Side-chain swaps in a nanobody against an AIG2-like protein

Our target is a gamma-glutamylcyclotransferase AIG2-like domain-containing protein from Gammaproteobacteria.

Here is its sequence: MKTYLFVYGTLRRSLSHHNRLTVAAEFISLATMQGKLYLPATYPGAIDSDDNDDRVAGEVYRIINESCLLESLDDYEACSPRYQTPHEYCRVQRPVQLLDGAMLTAWVYLYNWPVTNLPIVPSGDFLHCIQQ

The binder is a nanobody of 124 residues, which starts out as: QVQLVESGGGLVQAGGSLRLSCAASRYTYFYYYTAWFRRAPGKEREFVAAILSALDSTYYADSVKGRFTISRDHAKNTVSLQMNSLRPEDTAVYYCAIKSARYGGFEDEDFYYWGQGTRVTVSA

Here is the predicted structure of the unmutated complex.
Amino acid sequence: MKTYLFVYGTLRRSLSHHNRLTVAAEFISLATMQGKLYLPATYPGAIDSDDNDDRVAGEVYRIINESCLLESLDDYEACSPRYQTPHEYCRVQRPVQLLDGAMLTAWVYLYNWPVTNLPIVPSGDFLHCIQQ
Amino acid sequence: QVQLVESGGGLVQAGGSLRLSCAASRYTYFYYYTAWFRRAPGKEREFVAAILSALDSTYYADSVKGRFTISRDHAKNTVSLQMNSLRPEDTAVYYCAIKSARYGGFEDEDFYYWGQGTRVTVSA
Repeated sequence: MKTYLFVYGTLRRSLSHHNRLTVAAEFISLATMQGKLYLPATYPGAIDSDDNDDRVAGEVYRIINESCLLESLDDYEACSPRYQTPHEYCRVQRPVQLLDGAMLTAWVYLYNWPVTNLPIVPSGDFLHCIQQ
Repeated sequence: QVQLVESGGGLVQAGGSLRLSCAASRYTYFYYYTAWFRRAPGKEREFVAAILSALDSTYYADSVKGRFTISRDHAKNTVSLQMNSLRPEDTAVYYCAIKSARYGGFEDEDFYYWGQGTRVTVSA
């Protein structure tokens, strides 16, 4: 069974933590997920949205070794069992839309703490945010 | 820059209580941890307790669970460590420290900003 990962933050290509993916996952496409993007710090956090116009921009990867990669990423996102709850991020599966319009279900790390006092990224695109 | 000032240290008999306080200037990000560490004579600095900003989730080293309580006064923006049932092995310099919410755990090297420390002596 093929499994996919959607990344929208520091794991994206050209960013400092992308190398965590390079040997364990294959880039498929740019993609979007229905959601809103916030900035807890110098890193982003996405949440779900009921508004179809709210999109988070990111990248979809095909996972080569699911258990190995996800265990490593759960530690990186501080949501593995060794971290105390409630975790800042949680791993869930969500539909994502590829550039060609195709839909995939992918793993994604969603922000798990309240966002009401955090800055929003109106474009939904972390790379656009950090280029300014 | 973040400035941290500890207070409340002193001499106390075993079985007694002491309350430490940490006053901090504002940290840049909304979510961050404030923690207490301690260094006993001849030992490495070790984690004692931490509290998360806003949500006030608390974390304790096993050696202090049930005896120490970390809390935050939102109005004064101070963090306190209530130390009850003190033992001679709690004798140490206690440090307040701050880190961002992401990355790492509660190891000494995970914290960015440190106070100067306040000395606690627990006599037998």

The site on the target is mostly loops, which supply A41, Y43, Y83, Q84, W113, P114, N117 and L118, among others. Y76 and E77 are helical, while Y89 and Y111 lie in strands. Numbering runs sequentially along each chain, with no antibody scheme, and the nanobody's binding loops are CDR1, CDR2 and CDR3.

All the structures and effects we discuss are computed predictions, judged at the interface, and none is measured. Each candidate is built on the best design so far, which we call the parent sequence, and every swap is in the binder.

1. The Y31I/L52W candidate shows greatly reduced predicted binding. In the parent sequence, Y31 of CDR1 lies against target Y111, W113 and L118 and hydrogen-bonds to the backbone of P114, while L52 of CDR2 also meets target W113. Isoleucine cannot make that hydrogen bond, and tryptophan may crowd the space leucine fills. The candidate has no reliable placement on the target, and either swap could be responsible.

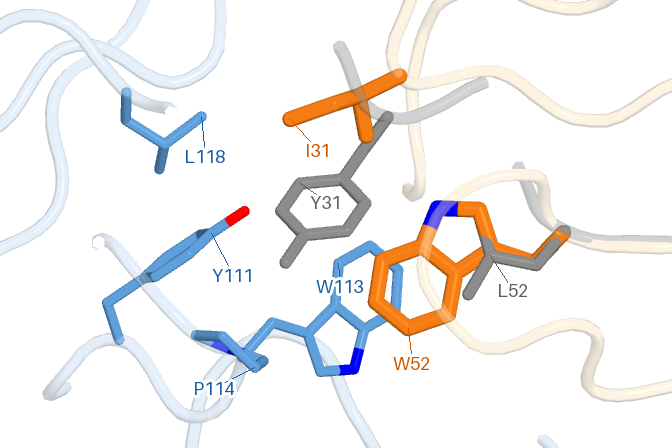
Y31I/L52W is laid onto the earlier pose near target Y111, W113, P114 and L118, with old side chains gray, new ones orange and target residues blue. Each close-up shows one of several predicted models, with close polar atoms joined by dashes; only those that persist from model to model count as bonds in the text.

2. Against the parent sequence, L55Y/F106P is predicted to be far worse. L55 in CDR2 rests on target W113 and P114, whereas F106 in CDR3 only grazes target Q84. Tyrosine may be too bulky for the leucine's place, and proline could distort CDR3 by restricting its backbone. With no dependable model of the new complex, both remain conjectures.

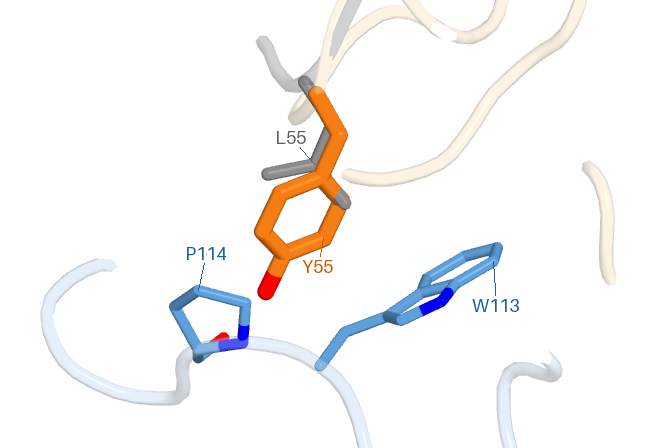
L55Y is laid onto the earlier pose beside target W113 and P114.

3. The modelled interaction of Y31V/R102I loses much of its strength. R102 in CDR3 normally leans on target Y43, forms a salt bridge with E77 and hydrogen-bonds to Y89. Isoleucine offers neither the charge nor the polar groups, and valine at binder position 31 lacks tyrosine's ring and hydroxyl. Weakening both loops together plausibly explains why no convincing binding arrangement emerges.

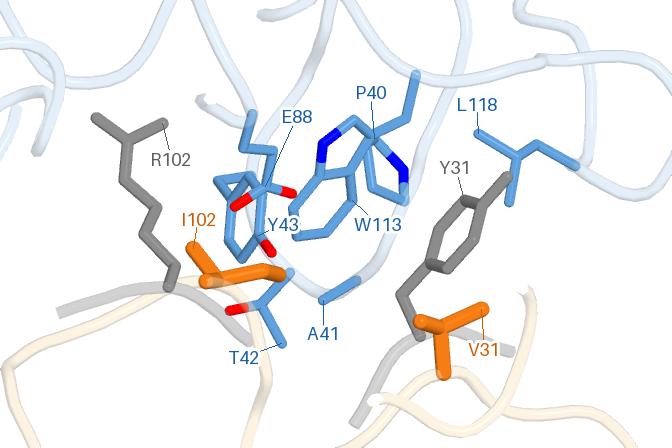
Y31V/R102I is laid onto the earlier pose among target residues including Y43, E88, W113 and L118.

4. The F30V/L52S candidate shows much weaker predicted binding. F30 in CDR1 sits against target N117 and L118, and valine has a shorter reach. In CDR2, a small polar serine replaces the leucine next to target W113. Lost hydrophobic contact is a reasonable reading, although the new pose is too uncertain to confirm it.

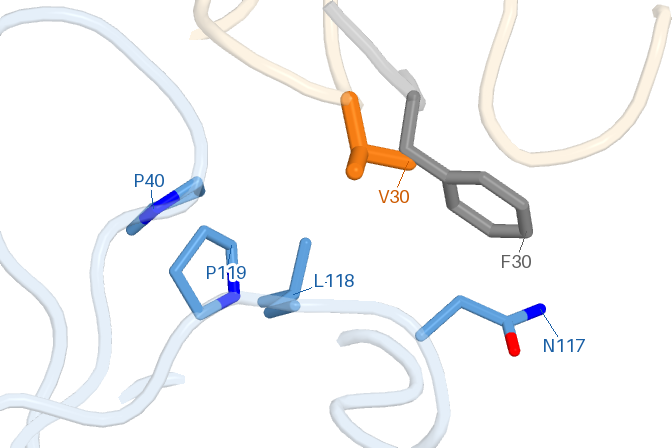
F30V is shown with target P40, N117, L118 and P119.

5. Compared with the parent sequence, F30G/Y103G comes out far worse in the prediction. Glycine removes the ring that covers target N117 and L118, and also the CDR3 tyrosine that brushes target H17 and Y76. The binder cannot be placed with confidence, and this pair alone does not tell us which removal matters.

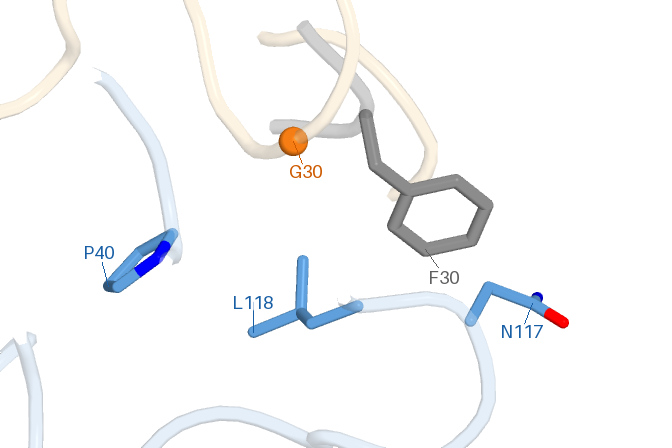
F30G is shown with target P40, N117 and L118.

6. With Y103G alone, the modelled interaction gains strength. The tyrosine's faint contacts with target H17 and Y76 give way to a faint contact with A78, which hardly explains the gain. Perhaps glycine lets CDR3 settle more comfortably. We carry Y103G forward, and the comparison points to F30G as the damaging swap in the previous candidate.

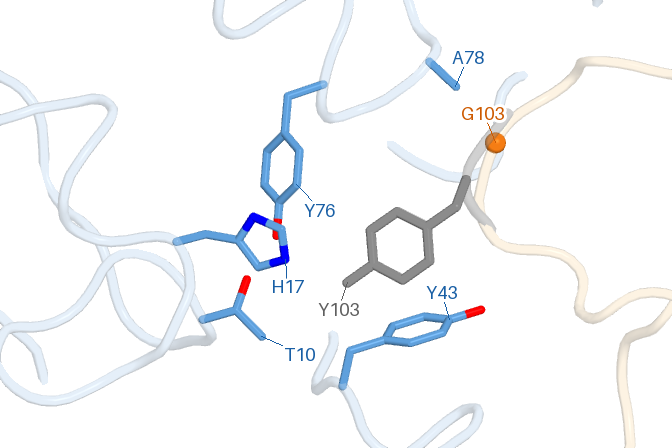
Y103G is shown with target T10, H17, Y43, Y76 and A78.

7. The S100G/G105A candidate shows improved predicted binding. Both swaps are in CDR3, where position 100 has no consistent target contact before or after, and position 105 just skims target Y83 either way. Since glycine frees a backbone and alanine restrains it, the benefit may come from loop shape. We cannot divide the credit, and both swaps join the parent sequence.

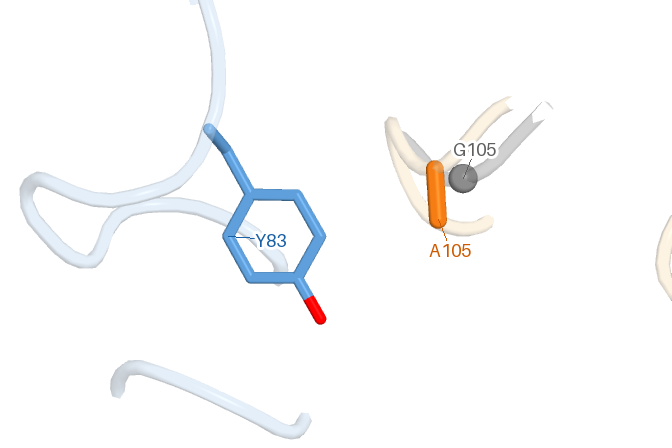
G105A is shown beside target Y83.

8. Set against this updated parent sequence, A101K/F106Y is predicted to be far worse. A101 in CDR3 tucks its methyl group against target W113, where a long, charged lysine may not fit. F106Y only adds a hydroxyl to a ring at the fringe of target Q84. Lysine is therefore the likelier cause, but the swaps are not separated and the new contacts are unresolved.

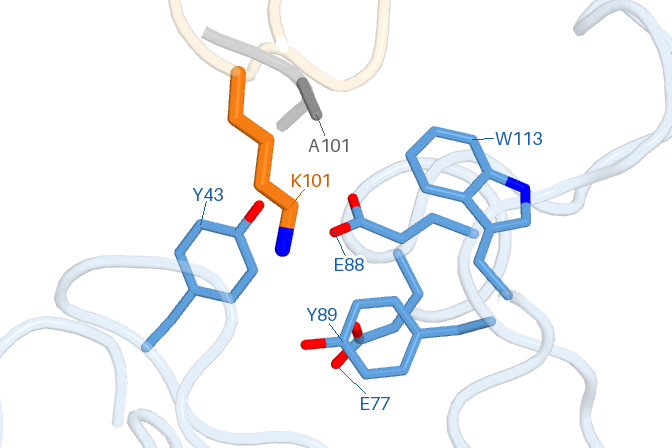
A101K is laid onto the earlier pose near target Y43, E77, E88, Y89 and W113.

9. The computed interaction of F30G/L52F weakens sharply. Once again CDR1 gives up its ring against target N117 and L118, and no trustworthy pose results. A larger aromatic residue in place of the leucine facing target W113 does not compensate. Because F30G already looks harmful, we learn little about L52F itself.

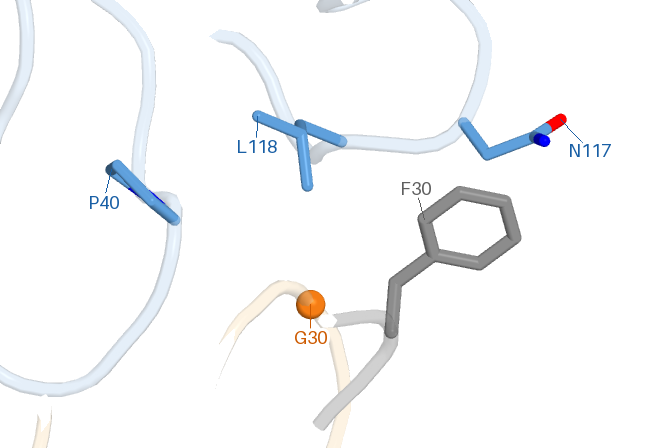
F30G is drawn beside target P40, N117 and L118.

10. The L52M/A101W candidate shows a large drop in predicted binding. Binder L52 and A101 both touch target W113, and after the swaps the binder's position is uncertain. Methionine is fairly close to leucine in size, but tryptophan dwarfs alanine. As with lysine at position 101, crowding is a plausible explanation, though neither swap is tested alone.

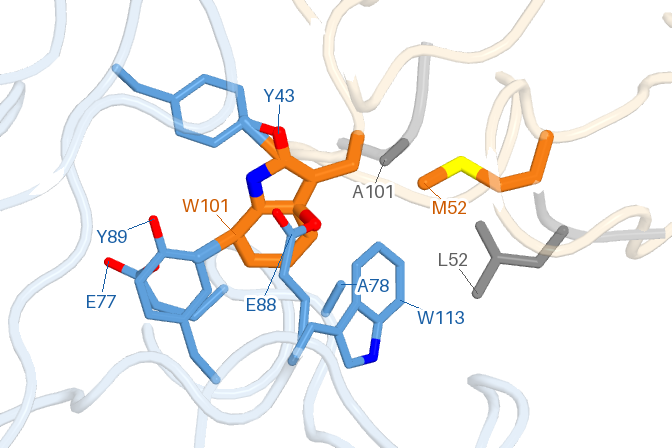
L52M/A101W is shown among target residues including Y43, E77, Y89 and W113.

11. Relative to the parent sequence, L55G/E107S is computed to be far worse. Glycine strips away the side chain lying on target W113 and P114, and no clear pose remains. E107 in CDR3 has no lasting target contact, although its charge could matter indirectly. Candidates with either a larger or a smaller residue at position 55 fare poorly, which suggests that leucine's size suits this patch.

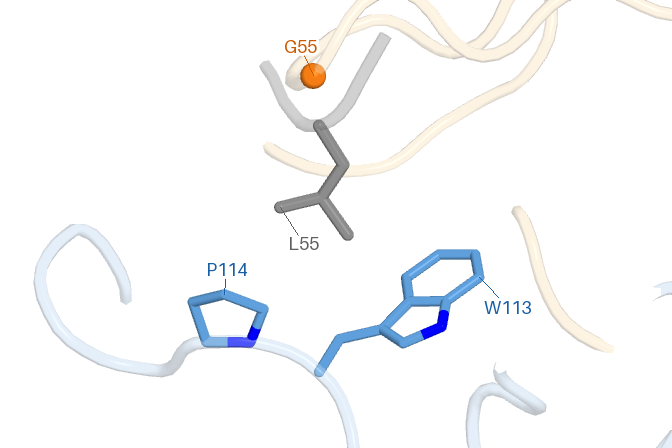
L55G is shown with target W113 and P114.

12. The modelled interaction of F30Q/G103W loses a great deal of strength. This time we can inspect the new contacts. Binder Q30 keeps target L118 but loses N117, while W103 now presses against target Y43 and Y76. Next door, binder R102 gains contact with target Y89 but loses a hydrogen bond to Y76 that it makes in the current parent sequence. The large ring may be displacing the arginine, and glutamine may be a poor substitute for phenylalanine. Added contact need not make a better design.

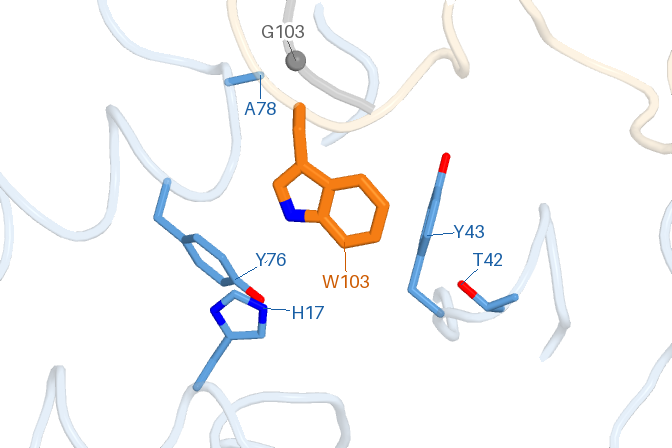
G103W is shown with target H17, T42, Y43, Y76 and A78.

13. The Y59T/Y112E candidate shows stronger predicted binding. In CDR2, Y59 rests against target Q84, which threonine only just reaches. Binder position 112, in CDR3, makes no persistent target contact as either residue. The contacts do not account for the improvement, which might reflect reduced bulk or altered charge. Both swaps pass into the parent sequence.

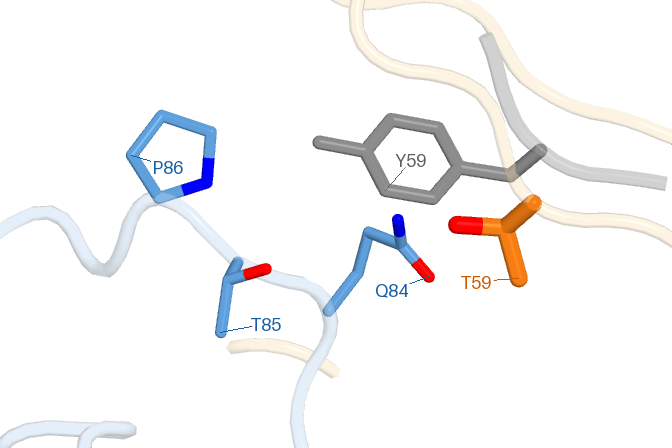
Y59T is shown with target Q84, T85 and P86.

14. Against that parent sequence, F30S/Y33K is predicted to be far worse. Serine has little to offer the surface of target N117 and L118 that F30 covers. Y33, also in CDR1, lightly touches target W113, so lysine could bring a charge close to a largely nonpolar contact. Either swap might explain why the binder finds no well-defined position.

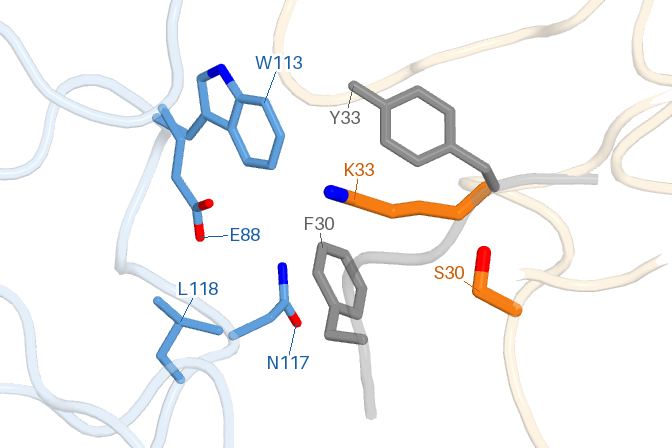
F30S/Y33K is laid onto the earlier pose near target E88, W113, N117 and L118.

15. The computed interaction of F30G/T59Y is much weaker than that of the parent sequence. T59Y restores the tyrosine that earlier lay against target Q84, while F30G removes the ring at target N117 and L118. The pose is again unreliable. Earlier designs hold their pose with Y59, so we suspect mainly the glycine, though the reversal may contribute.

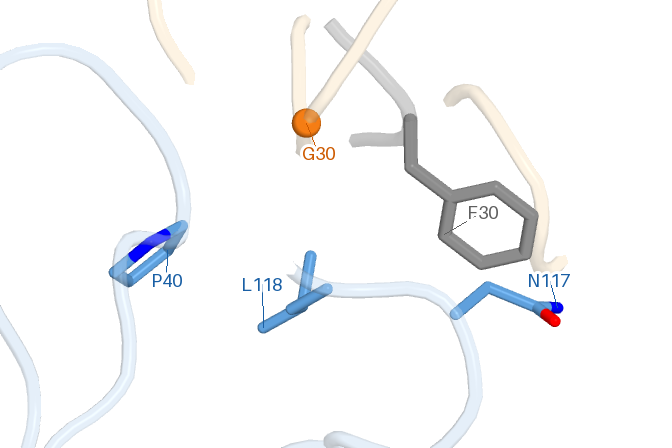
F30G appears with target P40, N117 and L118.

The best design overall is candidate 13, which carries Y59T/S100G/Y103G/G105A/Y112E and is predicted to bind far better than the start, with a confidently modelled interface.

Its sequence is: QVQLVESGGGLVQAGGSLRLSCAASRYTYFYYYTAWFRRAPGKEREFVAAILSALDSTTYADSVKGRFTISRDHAKNTVSLQMNSLRPEDTAVYYCAIKGARGGAFEDEDFEYWGQGTRVTVSA

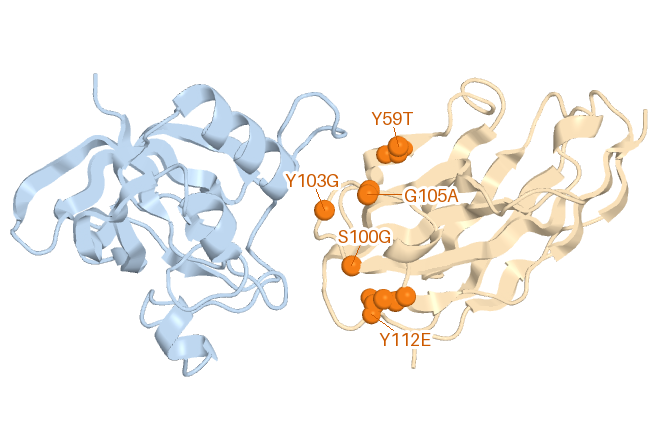
The whole final complex shows the target in pale blue and the binder in pale orange, with side chains that differ from the start as orange spheres.

So what does this target want from a binder? The predictions favor an aromatic CDR1, with Y29 on target A41, F30 on N117 and L118, and Y31 against Y111, W113 and L118 while hydrogen-bonding to the P114 backbone. Around target W113, they favor modest hydrophobic side chains, namely leucine at binder positions 52 and 55 and alanine at 101. Binder R102 supplies the charged contact, forming a salt bridge with target E77, lying against Y43 and Y76, and hydrogen-bonding to Y76. The case is clearest for F30, since Y29 is never varied and the others change only in pairs.

At the binder's margins, the predictions favor glycine at 103, G100 together with A105, and T59 together with E112. They argue against stripping the rings from positions 30 and 31, giving up the arginine at 102, or greatly changing side-chain size around target W113. In this series, the predicted gains come from adjusting the edges of the interface while its central side chains stay in place.